The target is the S4 RNA-binding domain of tyrosine--tRNA ligase from Gluconobacter oxydans.

Target sequence: LPAFRVFQEAGLAASGGEARRLIRGGGGRVNDVVVSDENQTFTLDDLRDGVLKVSYGKKKHILLRPV

Starting nanobody, numbered sequentially along the chain: QVQLQESGGGLVQAGGSLTLSCAVSGLTSSISKMGWFRQAPGKEREFVAAINLDLNLAYYTDSVKGRFTISRDNAKNTVFLQMNSLKPEDTAVYYCAAGLRRNSGLPITVSGYDYWGQGTQVTVSS

A model of the two together, with the target as the first chain:
């Protein structure tokens, strides 16, 4: 799943364009690491304790788990 | 039409567990997401957990990390919310919701859902 889709699905961006701008601007993190490549892919190897933590700033966090 | 019926709520002491169930009936083939939301007195309904059935992806609000698990029993058309390590802050009416595939709203938003249950009260005492 590309990074811009991850942030869209987490509700941290309203559109793909907004998600890409959020990522290019350094405002988003996955597993507490800033994401700078909007097309970076995330796979099952990226899970920590079975979840992917997606963040915007310090206050907004959503946990994603494959089922 | 789709009908949702929650069960499993109740009174529990802090640290305890409850399992909420949501029975889904009616025309279910168009449902792409199922979710649990909660509403405490004086607050707006807030997202708790959801499953995107097309992507096989579960979503959780951060405050329930490691404590709540959403799951589905395909054979029974039932969605569950297992709630462990309950806190007084979890006290609320919990609503089950279903969203149609044609609804482009996200699983974490109220607007992503077309059908709602009546709600079940969960009360966590200290």
């Amino acid at each position: 799943l590309p990074a811009f889709r991850v942030f869209q699905e987490a509700g941290l961006a309203a559109s793909g364009g907004e998600a890409r701008r959020l990522i290019r601007g350094g405002g988003g993190r996955v597993n507490d690491v800033v994401v700078s490549d909007e097309n970076q892919t995330f796979t099952l190897d990226d899970l920590r304790d079975g979840v992917l933590k997606v963040s915007y700033g310090k206050k907004k966090h959503i946990l994603l788990r494959p089922v | 039409q789709v009908q949702l019926q929650e069960s499993g709520g109740g009174l529990v002491q802090a640290g305890g567990s409850l399992t909420l169930s949501c029975a889904v009936s009616g025309l279910t083939s168009s449902i792409s997401k199922m979710g649990w939301f909660r509403q405490a007195p004086g607050k707006e309904r807030e997202f708790v957990a959801a499953i995107n059935l097309d992507l096989n992806l579960a979503y959780y609000t951060d405050s329930v990390k490691g404590r709540f698990t959403i799951s589905r029993d395909n054979a029974k058309n039932t969605v569950f919310l297992q709630m462990n390590s309950l806190k007084p802050e979890d006290t609320a009416v919990y609503y089950c919701a279903a969203g149609l595939r044609r609804n482009s709203g996200l699983p974490i938003t109220v607007s992503g859902y077309d059908y709602w249950g009546q709600g079940t009260q969960v009360t966590v005492s200290s």

All structures and binding outcomes described here are computed predictions, not measurements.

## Candidate 1: L57Y

With L57Y, predicted binding is weaker than for the starting design, which remains the current lead. Leu57, in the binder's CDR2, only grazes the target's Leu64, Arg65, Pro66 and Val67. A larger ring could in principle fill that space, but the variant cannot be placed reliably, so the contacts offer no explanation.

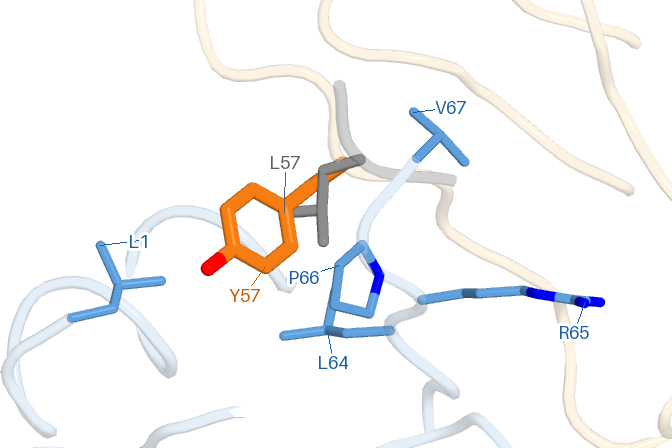
L57Y near target Leu1 and Leu64 to Val67, with the old side chain gray, the new one orange and target residues blue. These views use one predicted model apiece and draw its polar contacts as dashes; a bond that most other predictions lack is treated as absent in the text.

## Candidate 2: L106S

L106S leaves predicted binding about the same and is not kept. In CDR3, Leu106 rests against Gln8 on the target's helix, whereas the small, polar serine only brushes target Ala10 and Gly11. The Gln8 contact appears to contribute little in this design.

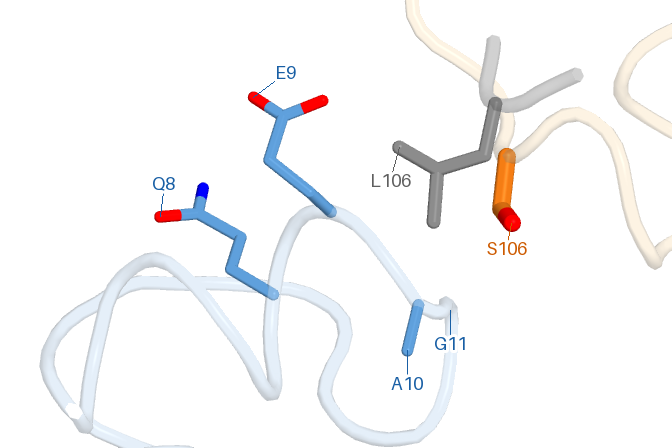
L106S beside target Gln8, Glu9, Ala10 and Gly11.

## Candidate 3: Y59D

Y59D is a far poorer predicted binder and is dropped. Tyr59 in CDR2 hydrogen-bonds to the target's Glu9 and lies against both that residue and Leu64. With aspartate, no dependable binding mode emerges. Losing the broad aromatic surface is a likely cause, and a negative charge near Glu9 may add to the damage.

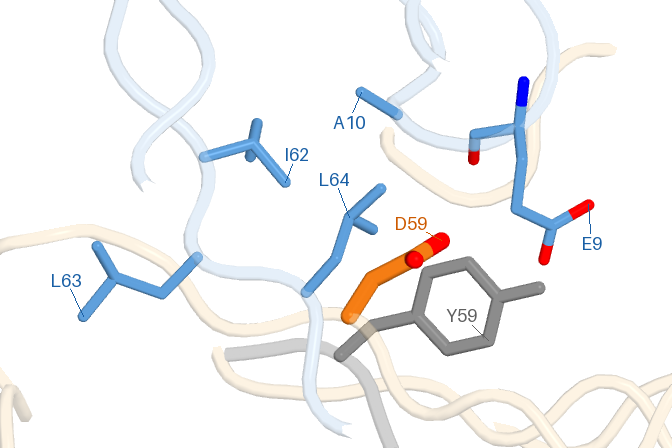
Y59D with target Glu9, Ala10, Ile62, Leu63 and Leu64.

## Candidate 4: A58P + I108L

The pair A58P + I108L underperforms badly in silico, so neither substitution is retained. Ala58 in CDR2 makes a backbone hydrogen bond with Arg65 on the target's strand, while Ile108 in CDR3 nestles against target Ala10, Gly11 and Ile62.

The variant's position on the target is uncertain. Proline has no amide hydrogen and could disrupt strand pairing, while leucine branches differently from isoleucine and could fit less well. Their effects cannot be separated here.

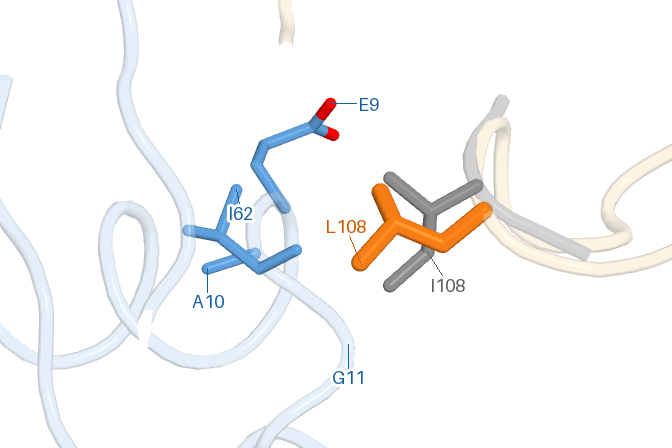
I108L near target Glu9, Ala10, Gly11 and Ile62, with the variant laid onto the earlier design's pose.

## Candidate 5: A58W

Predicted binding is much weaker with A58W, and the current lead stands. Alanine allows the binder's backbone to pair with target Arg65, but tryptophan yields no convincing complex. It can still donate a backbone hydrogen bond, so its bulk is the more plausible problem where the chains run close together.

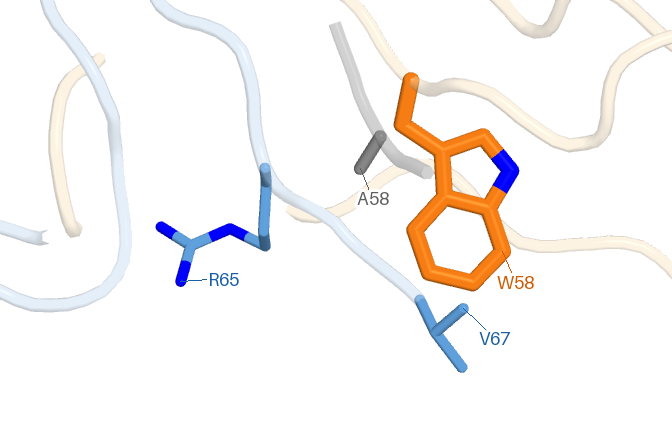
A58W next to target Arg65 and Val67.

## Candidate 6: N56M

N56M performs on a par with the current lead in silico and is set aside. Like asparagine, methionine at this CDR2 position touches the target's Val67 and hydrogen-bonds to it through the backbone. Elsewhere, binder Leu55 gains contact with target Glu9, while binder Tyr60 loses contact with target Arg65. The greasier side chain brings no net benefit.

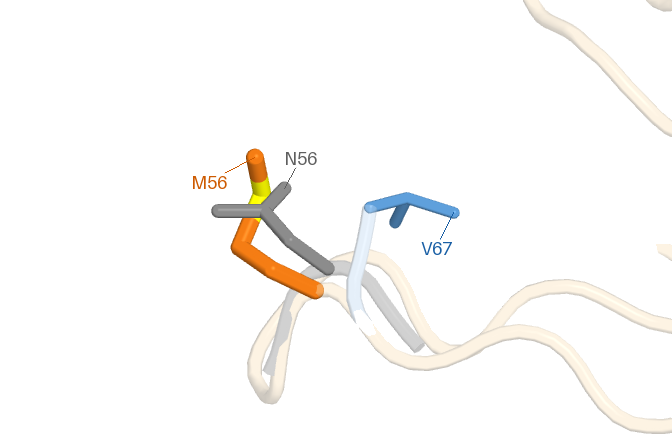
N56M beside target Val67.

## Candidate 7: N56Y

Predicted binding is essentially unchanged by N56Y, which is not adopted. Tyrosine preserves both the backbone hydrogen bond and the contact with target Val67. Since an amide, a thioether and an aromatic ring fare alike, this position seems to care little about side-chain chemistry.

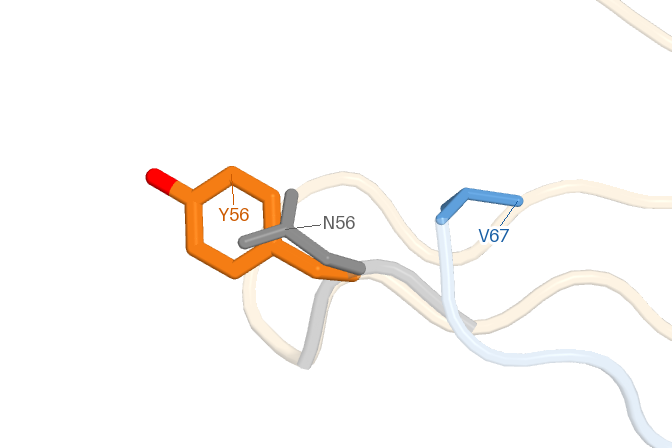
N56Y beside target Val67.

## Candidate 8: R102Y

R102Y is neither a better nor a poorer predicted binder, so the current lead keeps its arginine. Neither side chain at this CDR3 position makes lasting contact with the target, which probably explains why trading a positive charge for a ring matters so little.

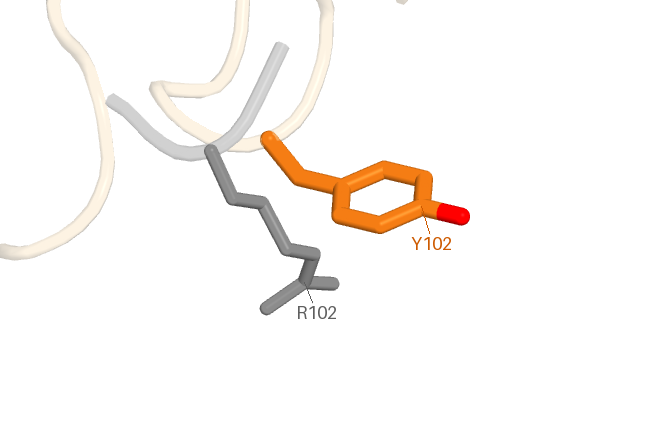
R102Y, with no target residue close enough to be drawn.

## Candidate 9: Y59K

Y59K underperforms in silico and is discarded. Lysine might be expected to replace tyrosine's hydrogen bond to target Glu9 with a salt bridge, yet the variant has no well-defined placement. Both charges have now fared worse than Tyr59, which suggests that the site values the ring and its nonpolar contact with target Leu64.

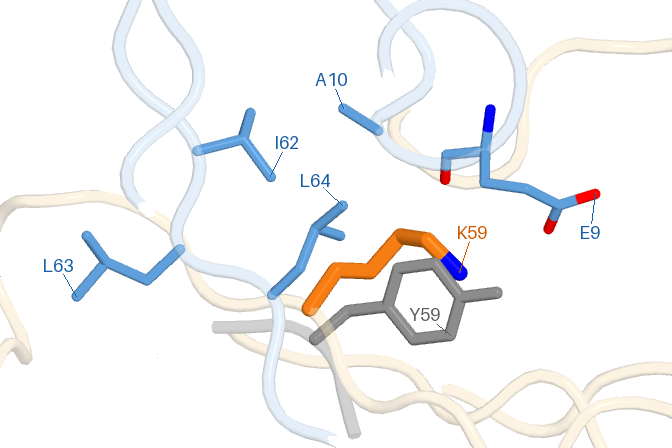
Y59K with target Glu9, Ala10, Ile62, Leu63 and Leu64.

## Candidate 10: G99R

G99R gives stronger predicted binding and becomes the current lead. Neither glycine nor arginine at this CDR3 position steadily touches the target, but the interface shifts elsewhere. Binder Asn52 gains a hydrogen bond to target Glu9, binder Leu57 settles against the same glutamate, and binder Leu106 reaches target Ala13. Framework Tyr60 gives up its packing against target Leu63 and Arg65.

The benefit is presumably indirect. Replacing a flexible glycine may change how CDR3 folds and how the neighboring loops meet the target.

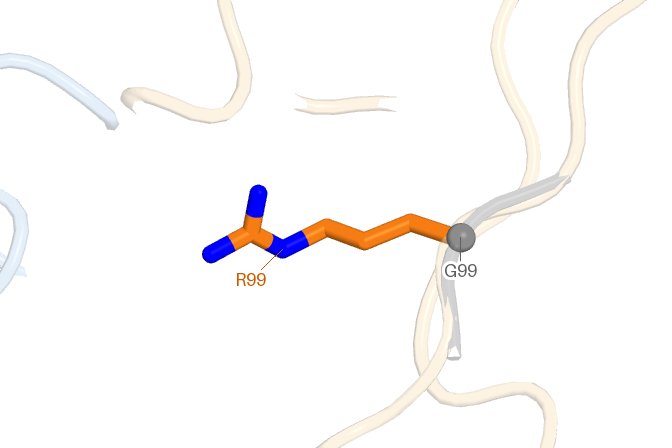
G99R, with the old binder laid onto the new pose and no target residue close enough to be drawn.

## Candidate 11: L106A

L106A makes a poorer predicted binder, and the leucine stays. In the current lead, Leu106 covers Ala13 and Ala14 in a target loop. Alanine only skims target Gly11, and binder Leu57 also loses its contact with target Glu9.

Serine was tolerated here before G99R, when Leu106 lay against target Gln8. The leucine's length seems to matter more now that it has a small hydrophobic patch to reach.

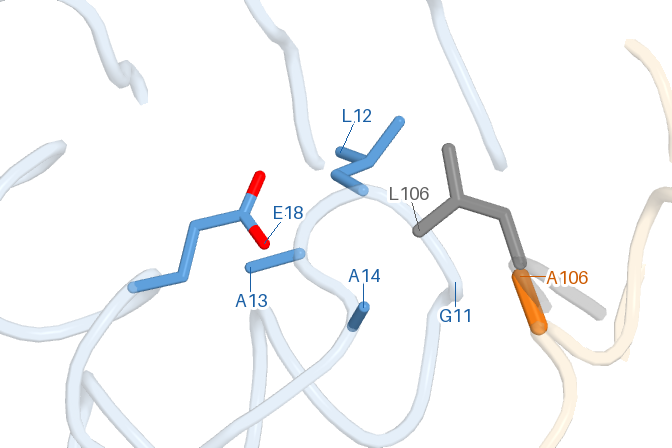
L106A near target Gly11, Leu12, Ala13, Ala14 and Glu18.

## Candidate 12: A58N

Predicted binding weakens with A58N, so Ala58 is retained. Asparagine keeps the backbone hydrogen bond to target Arg65, and framework Asp62 gains one to target His61. However, the binder's adjacent Tyr59 loses both its hydrogen bond and its packing with target Glu9. As with tryptophan, a side chain larger than alanine may disturb how this segment sits on the target.

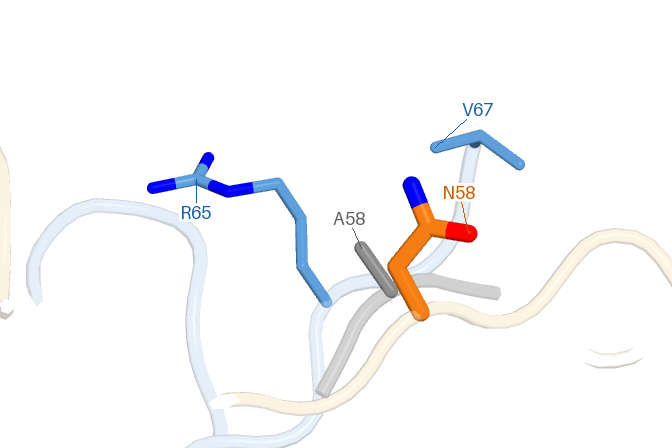
A58N next to target Arg65 and Val67.

## Candidate 13: P107G

P107G outperforms the current lead in silico and takes its place. Pro107 in CDR3 simply rests against target Gly11, whereas glycine forms a backbone hydrogen bond with it. Removing the proline ring frees an amide hydrogen and loosens the chain, either of which could help the backbones meet.

Binder Tyr59 now touches target Gly11, binder Tyr60 regains contact with target Arg65, and binder Asp62 pairs its backbone with target His61. In exchange, Asn56 stops packing against target Val67, and Tyr59 loses its hydrogen bond and packing with target Glu9. That hydrogen bond is therefore dispensable here, and its loss alone may not explain the A58N result.

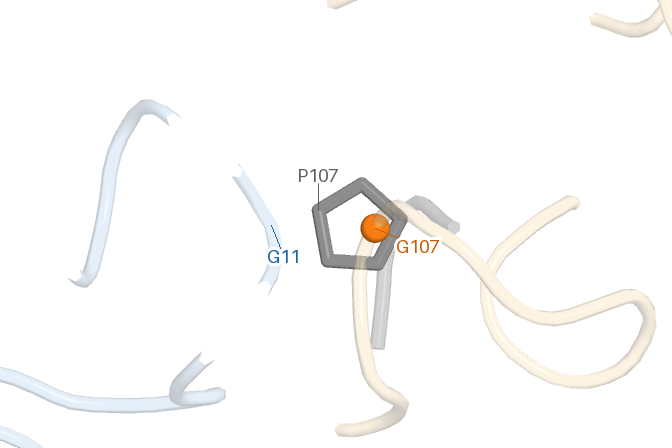
P107G beside target Gly11.

## Candidate 14: N56P + L57Y

Together, N56P + L57Y give a better predicted binder, and both pass into the current lead. Pro56 keeps the backbone hydrogen bond to target Val67 and restores packing against it. Leu57 touched target Glu9 and Pro66, and Tyr57 extends that footprint to Leu1 and Leu64, a largely nonpolar surface well suited to a ring.

The gain comes despite losing a salt bridge from binder Lys33 to target Glu9, along with contacts from binder Ile51 to Val67 and Leu55 to Glu9. L57Y alone was unfavorable in the starting design, so it may depend on Pro56 stiffening the loop or on the earlier CDR3 substitutions. Neither member of the pair can be credited separately.

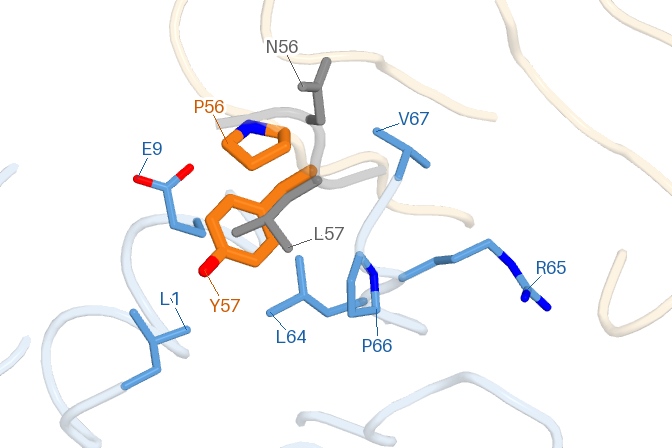
N56P + L57Y with target Leu1, Glu9, Leu64, Arg65, Pro66 and Val67.

## Candidate 15: Y57R + A58G

With Y57R + A58G, predicted binding is far weaker, and the current lead is unchanged. Tyr57 had covered target Leu1, Glu9, Leu64 and Pro66, while Ala58 paired with the backbone of target Arg65. The variant finds no trustworthy docking arrangement. Arginine puts a charge on a mostly hydrophobic patch and glycine may loosen the paired strand, but either or both could be responsible.

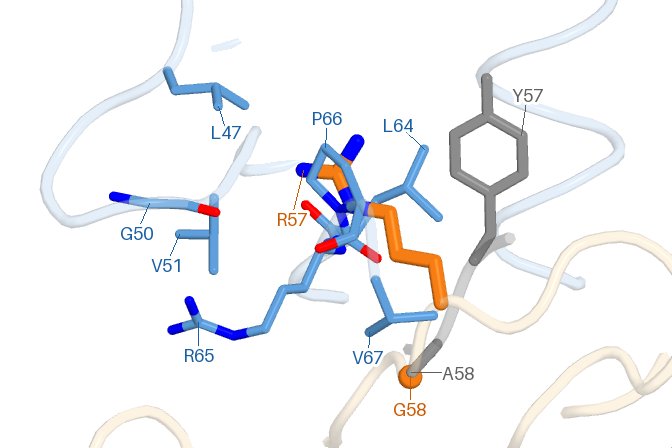
Y57R + A58G laid onto the earlier design's pose, with target Leu47, Gly50, Val51 and Leu64 to Val67.

## Candidate 16: P56G

P56G underperforms the current lead in silico and is not carried forward. Glycine keeps the backbone hydrogen bond to target Val67 but no longer packs against it, and binder Tyr57 loses contact with target Glu9. Although this position tolerated varied side chains earlier, having none probably sacrifices both contact surface and the rigidity that positions Tyr57.

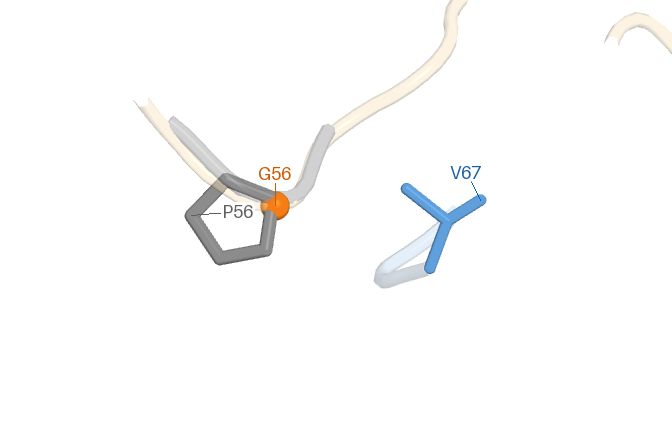
P56G beside target Val67.

## The best design and what the target favors

Candidate 14 is the best design overall, carrying N56P + L57Y + G99R + P107G. It is a far better predicted binder than the starting nanobody, and its interface is modelled with confidence.

Final sequence: QVQLQESGGGLVQAGGSLTLSCAVSGLTSSISKMGWFRQAPGKEREFVAAINLDLPYAYYTDSVKGRFTISRDNAKNTVFLQMNSLKPEDTAVYYCAARLRRNSGLGITVSGYDYWGQGTQVTVSS

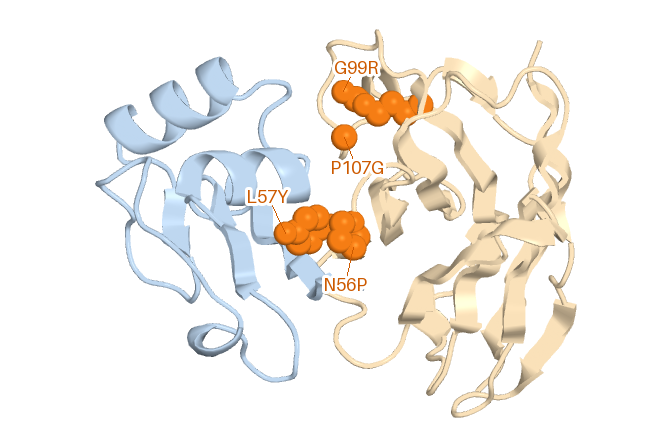
The whole final complex, with the target pale blue, the binder pale orange and side chains that differ from the start as orange spheres.

The predictions favor a binder that pairs its backbone along the target's last strand and the residue just beyond it. Binder Pro56, Ala58, Tyr60 and Asp62 hydrogen-bond to target Val67, Arg65, Leu63 and His61, respectively. Position 58 does best with alanine, while position 56 accepts several side chains and does better with proline than glycine alongside Tyr57.

Around that pairing, the predictions favor aromatic and hydrophobic cover. Tyr57, in this final context, spans target Leu1, Glu9, Leu64 and Pro66, and Tyr59 covers target Ala10, Gly11, Ile62 and Leu64. Framework Phe47 and Lys65 lie against target Ile62 and Leu63, respectively, while binder Asn52 supplies a polar partner for target Glu9.

In CDR3, the favored arrangement has Gly107 and Ile108 making backbone hydrogen bonds to target Gly11, with Ile108 also touching target Ile62 and Leu106 reaching target Ala13 and Ala14. Arg99 appears to help indirectly.

The predictions disfavor charged replacements for Tyr59, larger side chains at 58, glycine at 56, and trimming Leu106 once it reaches the alanine patch. Proline or glycine at 58, arginine at 57 and leucine at 108 also warrant caution, although each was tried only as part of a pair.